Scientist: The target is Immunity protein 22 from a Chitinophagaceae bacterium: MTQLSAFWLARFDNEQDLINYIEYHHDAAGNATCPFDAALGGHGYDADYLECVYTDPEDLVHETGDFSYAEHFGAALQEKVQAIGGEWNTLLMLTARKGAYNDFLFGAEPAESPAPHLRFVESFVYEVTEQEDGIN

The starting nanobody, numbered sequentially like the target, is: QVQLVESGGGLVQAGGSLRLSCAASGFTIIVQPMYWYRQAPGKEREWVAAISSGGSRTEYADSVKGRFTISRDNAKNTVYLQMNSLKPEDTAVYYCYVKRRGGYWGQGTQVTVSA

In silico complex, binder last:
Amino acid sequence: MTQLSAFWLARFDNEQDLINYIEYHHDAAGNATCPFDAALGGHGYDADYLECVYTDPEDLVHETGDFSYAEHFGAALQEKVQAIGGEWNTLLMLTARKGAYNDFLFGAEPAESPAPHLRFVESFVYEVTEQEDGIN
Amino acid sequence: QVQLVESGGGLVQAGGSLRLSCAASGFTIIVQPMYWYRQAPGKEREWVAAISSGGSRTEYADSVKGRFTISRDNAKNTVYLQMNSLKPEDTAVYYCYVKRRGGYWGQGTQVTVSA
């Protein structure tokens, strides 16, 4: 089964700004929205396949191996995060499965923004087996 | 380095209830699949429950299904295990775990269920 994990680095001034960025809330018309989804083009990503870590910039690079499916990309992700450098305190991952959840990521252009500071890192495409299926 | 801290354990009579909590220490936030494990005296650590990053998908070991409920509140950076209809065989140290941290475990919280 073909999967994709897309990664962004970000910087938030505090924890609540991260939560406000990724949490869906309903507007007056009942539509679910969040700023991260808007940055991705408003497709309505499935939050069950979002992972993120917010921590000190000096510790963030050590978290690259702790994301789901990191056996497929963790070393390459760590190298890219190190090469980018800078003062990032957040790493966001959104996973897609071809023809299933978050499928829009297979054709999406990378989202970037100066506010919050959102930097696209890489999309990693890999194959998973039925044994890897489940909560990962 | 991220630390996970379990709380809410204690002594309870058979048939009783407890709610365990798991939180990341400091200002670190983790939104990832989360797991509860337990270890009874003289036994190997066993998986109990799992929850997806967004909290909408859950899985349970057969021994606890229908009695335990895992949940999360990402705004509070906390995962919960509601344990109902407790039995003496549920006596164990309970650990929360984020998969793929190389086996790093917190200190756990003791649950003791008396007959």

Colleague: All structures and binding outcomes here are computed, not measured.

Scientist: The first candidate is Q32R. In CDR1, the binder's Gln32 rests against the target's Glu51 and hydrogen-bonds to it and to the Asp66 backbone. I'm worried this might wreck binding. Should I be?

Colleague: Yes, binding is predicted to worsen. Arginine forms a salt bridge with Glu51, but the binder's Thr28 and Ile29 lose contacts with the target's Thr55, Glu15 and Leu18. That may outweigh the charge pairing, so the starting design remains the baseline.

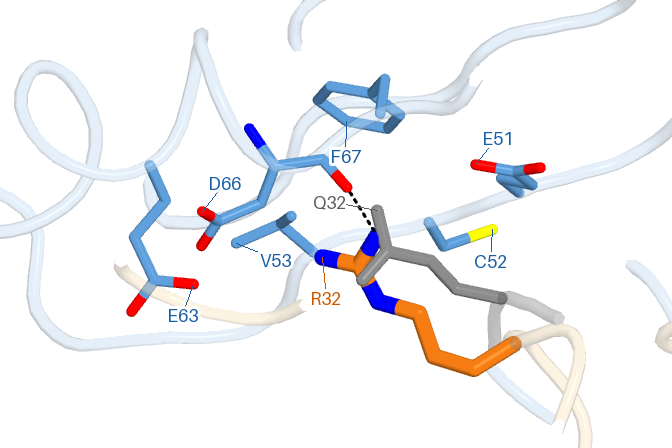
Q32R near the target's Glu51 and Asp66, with the old side chain gray, the new one orange and target residues blue. Dashes in these pictures mark polar contacts in a single prediction; the discussion ignores those that don't recur across predictions.

Scientist: Next, Q32R comes with S52F and K99R. The binder's Ser52, in CDR2, hydrogen-bonds to the target's Asp48, and its Lys99, in CDR3, to Asn136. Is this a downgrade?

Colleague: No, a predicted upgrade, and the new baseline. The pose shifts. Arg32 pairs with Glu51, Phe52 lies against Asp48, and Arg99 adds contacts with the target's Gly65 backbone and Asp66. The binder's Thr28 now engages Glu15 and Ile19. Since Q32R alone scores worse, its companions probably matter, though their shares are unclear.

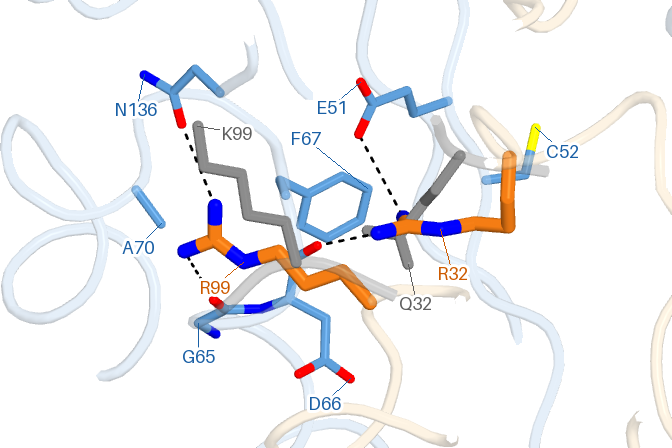
Q32R and K99R among the target's Glu51, Gly65, Asp66 and Asn136.

Scientist: The binder's Ser53 hydrogen-bonds to the backbone of the target's Leu50. What's the verdict on S53T?

Colleague: Favorable: stronger predicted binding, so it joins the baseline. Threonine keeps that bond, also reaches the backbone of the target's Ala47 and Asp48, and nestles against Leu50. Its extra methyl may help orient the hydroxyl.

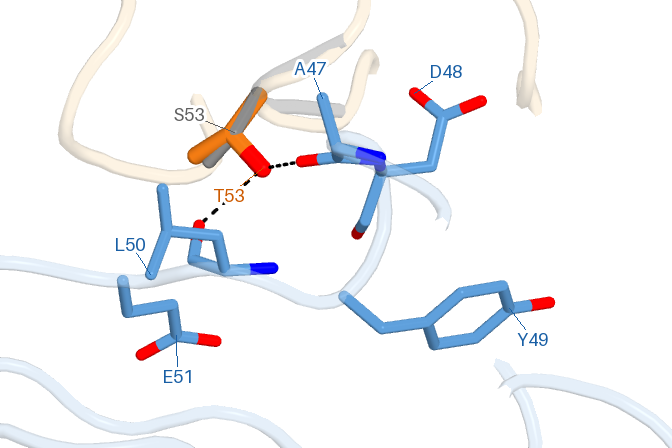
S53T beside the target's Ala47, Asp48 and Leu50.

Scientist: In CDR3, the binder's Arg101 forms salt bridges with the target's Asp59 and Glu63, and hydrogen-bonds to Thr55 and Asp66. Does R101K compromise recognition?

Colleague: No, predicted recognition improves, and the mutation is kept. Lysine retains the salt bridges and adds a backbone hydrogen bond to Glu63, while the binder's Arg99 and Arg100 gain contacts with Phe67 and Glu63, respectively. A slimmer cation may let the loop settle against this acidic patch.

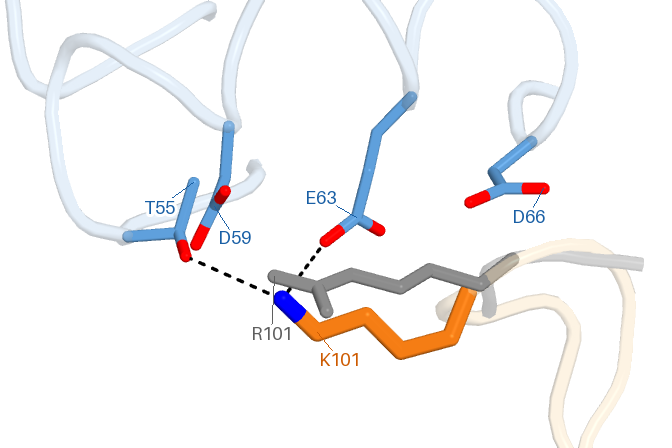
R101K facing the target's Asp59, Glu63 and Asp66.

Scientist: The backbone of the binder's Gly55, in CDR2, hydrogen-bonds to the target's Asp48. Would G55K be a step backward?

Colleague: Yes, predicted binding worsens greatly, so it is dropped. Lysine keeps that bond but finds no salt bridge, and the neighboring Gly54 loses its own bond to Asp48. Glycine permits backbone angles that other residues resist, and this turn may depend on them.

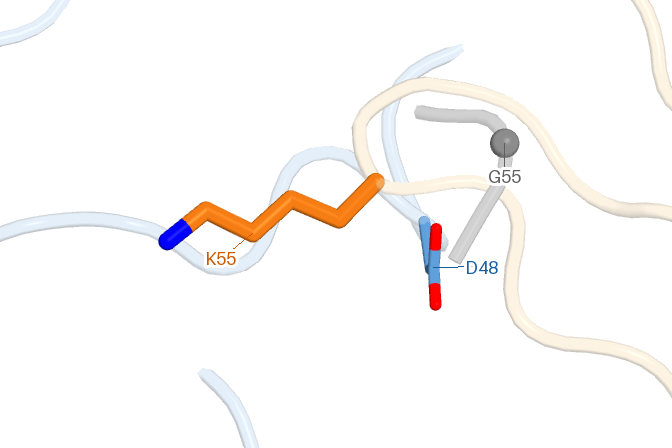
G55K near the target's Asp48, with the old binder laid onto the new pose.

Scientist: The binder's Thr53 bonds to the target backbone at Ala47, Asp48 and Leu50. How does the reversion T53S affect binding strength?

Colleague: Predicted strength is essentially unaffected, and the baseline stands. Serine keeps only the Leu50 bond. The contacts don't explain why that costs so little, and the result tempers the earlier gain from threonine.

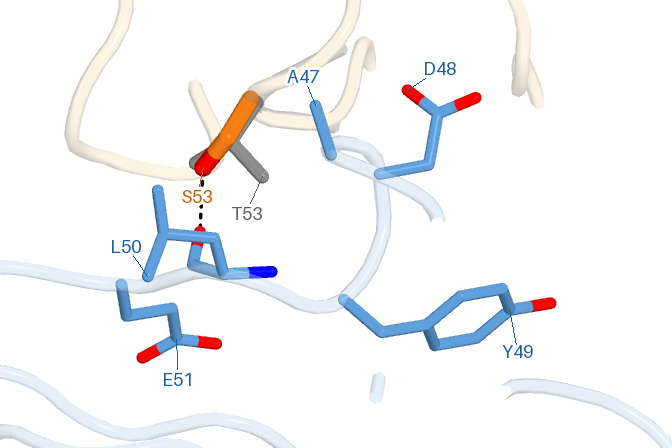
T53S alongside the target's Ala47, Asp48 and Leu50.

Scientist: Now T53S is paired with F52S, replacing the binder's ring that lies against the target's Asp48. Should I worry about binding?

Colleague: Yes, it is predicted to weaken, so both Phe52 and Thr53 stay. Ser52 hydrogen-bonds to Asp48 and touches the target's Ile135, but the binder's Gly54 loses its bond to Ala47, and framework Trp47 leaves Ile135. Since T53S alone changes little, losing the ring is the likely cause, at least with serine next door.

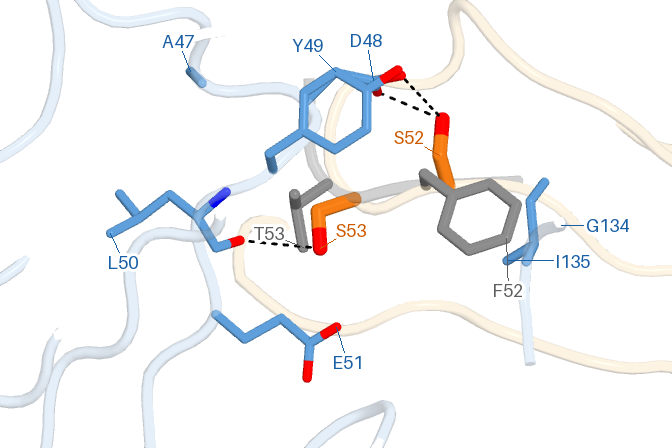
F52S and T53S near the target's Asp48, Leu50 and Ile135.

Scientist: Back in CDR1, the binder's Pro33 sits against the target's Glu51. Should P33A count as a downgrade?

Colleague: Yes, a large one in the predictions, and proline stays. Alanine makes no lasting contact with the target, and the binder's Arg99 and Arg100 lose contacts with Phe67, Val53 and Glu63. A methyl is probably too small to fill this spot, and the effect seems to spread to CDR3.

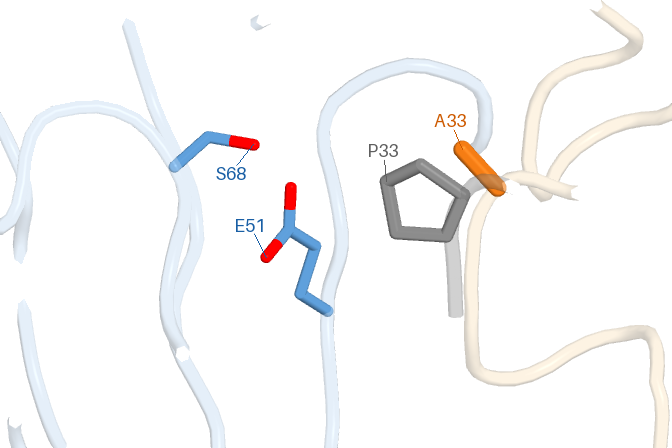
P33A near the target's Glu51 and Ser68.

Scientist: The next candidate combines V31I, R57S and K101R. The binder's Val31 pairs backbone to backbone with the target's Cys52, its Arg57 contacts Asp48, Tyr49 and Asp133, and its Lys101 bridges Asp59 and Glu63. What's the verdict?

Colleague: Unfavorable: much weaker predicted binding, so none is adopted. The prediction cannot place the binder reliably, leaving no contacts to interpret. Arginine at 101 has been accommodated before, which casts suspicion on the other mutations, but neither is isolated.

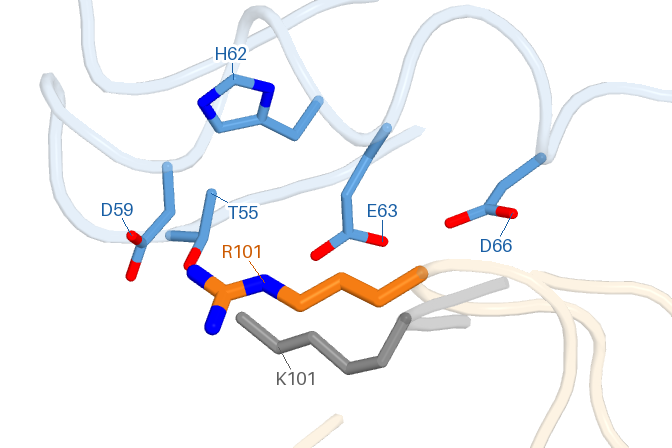
K101R near the target's Asp59, Glu63 and Asp66, with the variant laid onto the earlier design's pose.

Scientist: Suppose K101R comes with S56D instead. The binder's Ser56, in CDR2, only grazes the target's Asp48. Is recognition compromised?

Colleague: No, predicted recognition is about the same, and the baseline is unchanged. Arg101 preserves the salt bridges to Asp59 and Glu63. Asp56 makes a backbone hydrogen bond to Asp48 but brings a like charge close to it, and those effects may offset each other.

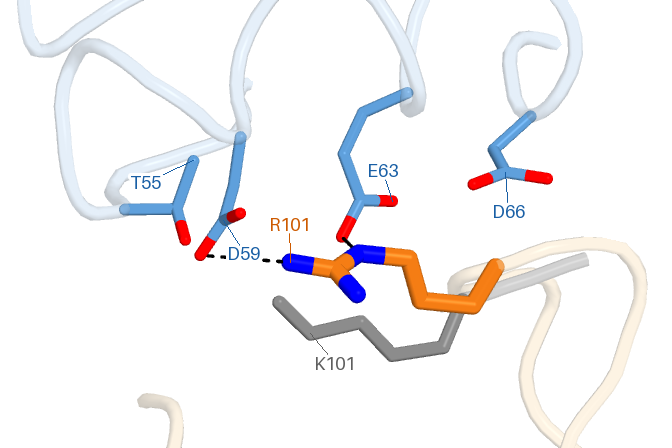
K101R among the target's Thr55, Asp59, Glu63 and Asp66.

Scientist: What about G55K with E59H? The binder's Gly55 bonds to the target's Asp48, while its Glu59, in CDR2, just brushes Gly134. Is that a step backward?

Colleague: Yes, binding is expected to worsen, and both are left out. His59 merely skims the target's Asp133, Gly134 and Asn136. Lys55 hardly reaches Asp48, and the binder's Phe52 and Gly54 lose their hold on it. Again, a side chain at 55 appears to unsettle the turn.

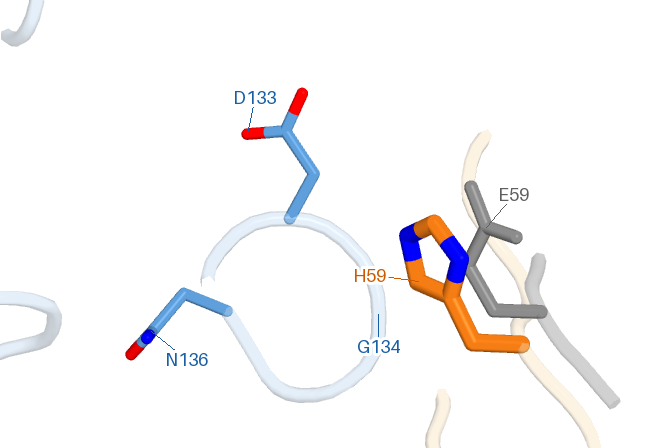
E59H near the target's Asp133, Gly134 and Asn136.

Scientist: The binder's Gly54 makes backbone hydrogen bonds to the target's Ala47 and Asp48. What is the impact of G54R?

Colleague: Predicted binding strength falls sharply, so glycine stays. Arginine gains a salt bridge to the target's Glu23 and keeps the Asp48 bond, but the bonds from binder positions 53 and 54 to Ala47 disappear. The new charge pair seems a poor trade for that close backbone fit.

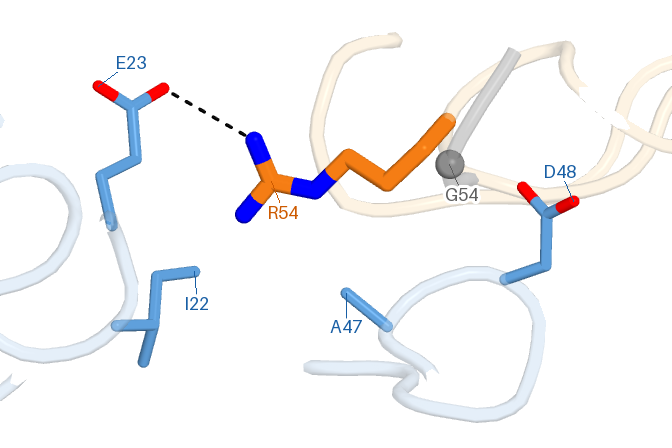
G54R among the target's Glu23, Ala47 and Asp48.

Scientist: G55M puts an uncharged side chain on the binder's other glycine bonded to the target's Asp48. Might that wreck binding?

Colleague: Yes, the predicted loss is severe, and it is set aside. No reliable binding arrangement emerges. With lysine and methionine both faring badly, the trouble is probably bulk or backbone geometry rather than charge.

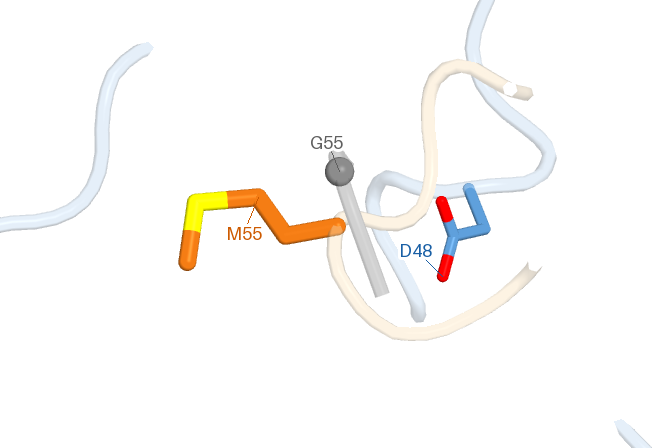
G55M near the target's Asp48, with the variant laid onto the earlier design's pose.

Scientist: In CDR1, the binder's Ile30 leans on the target's Ile19, in a helix. Is I30V a downgrade?

Colleague: No, the predictions make it a lateral move, and isoleucine remains. The shorter valine loses steady contact, while the binder's Arg99 trades a bond to the target's Gly65 backbone for one to Ile135. The Ile19 contact probably contributes little.

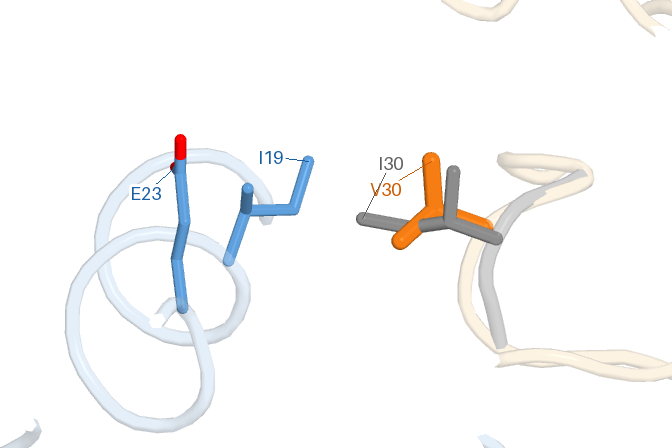
I30V near the target's Ile19 and Glu23.

Scientist: Then there is V31T with P33L. The binder's Val31 pairs with the target's strand at Cys52, and its Pro33 rests on Glu51. What's the verdict?

Colleague: Favorable: stronger predicted binding, and both enter the baseline. Thr31 preserves the backbone pairing, and Leu33 still covers Glu51. In CDR2, Ala50 gains contact with the target's Ile135, while Phe52 now touches Tyr49 and Arg57 hydrogen-bonds to it. Leucine may supply the bulk that alanine lacks, though neither mutation can be credited separately.

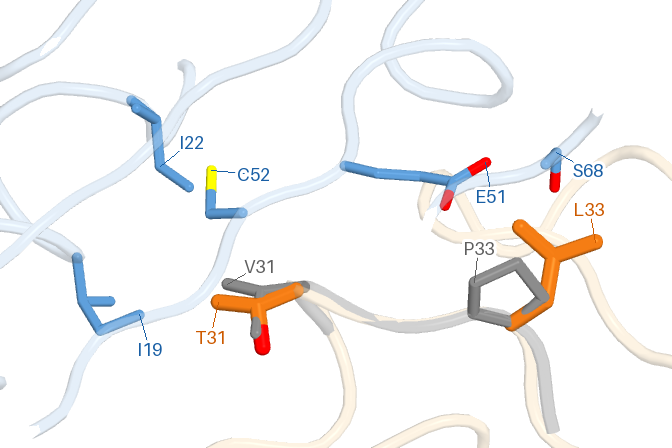
V31T and P33L beside the target's Glu51 and Cys52.

Scientist: Which design comes out best overall?

Colleague: That last candidate, carrying V31T, Q32R, P33L, S52F, S53T, K99R and R101K. It is predicted to bind far better than the start, with a confidently modelled interface.

Its sequence is: QVQLVESGGGLVQAGGSLRLSCAASGFTIITRLMYWYRQAPGKEREWVAAIFTGGSRTEYADSVKGRFTISRDNAKNTVYLQMNSLKPEDTAVYYCYVRRKGGYWGQGTQVTVSA

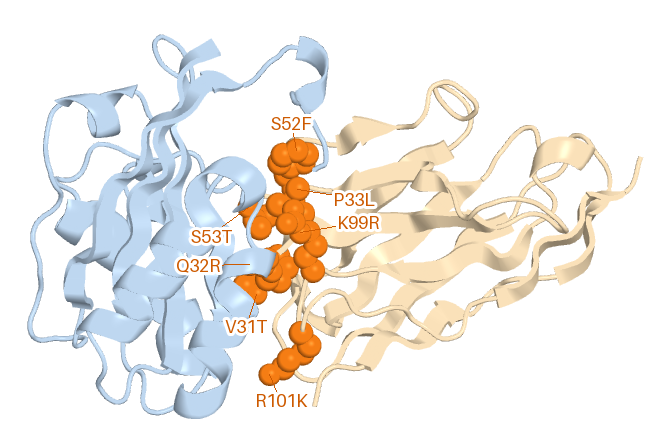
The final complex, with the target pale blue, the binder pale orange and side chains that differ from the start shown as orange spheres.

Scientist: So what does this target want from a binder?

Colleague: The predictions favor a close backbone fit, supported by positive charge. In CDR1, position 31 pairs with the target's Cys52, and position 33 suits proline or leucine against Glu51. Arg32 bridges to Glu51, but appears in improved designs only alongside Phe52 and Arg99.

In CDR2, they favor phenylalanine at 52, a small hydroxyl side chain at 53, and glycines at 54 and 55 to hug the target's Ala47 and Asp48. The binder's Tyr35, Trp47 and Ala50 give the target's Ile135 a hydrophobic surface. In CDR3, basic residues at 99 to 101 suit the target's Asp59, Glu63 and Asp66, with lysine perhaps preferable at 101.

The predictions argue against shrinking position 33 to alanine, putting long side chains on either glycine, or gaining a salt bridge at the expense of the surrounding fit.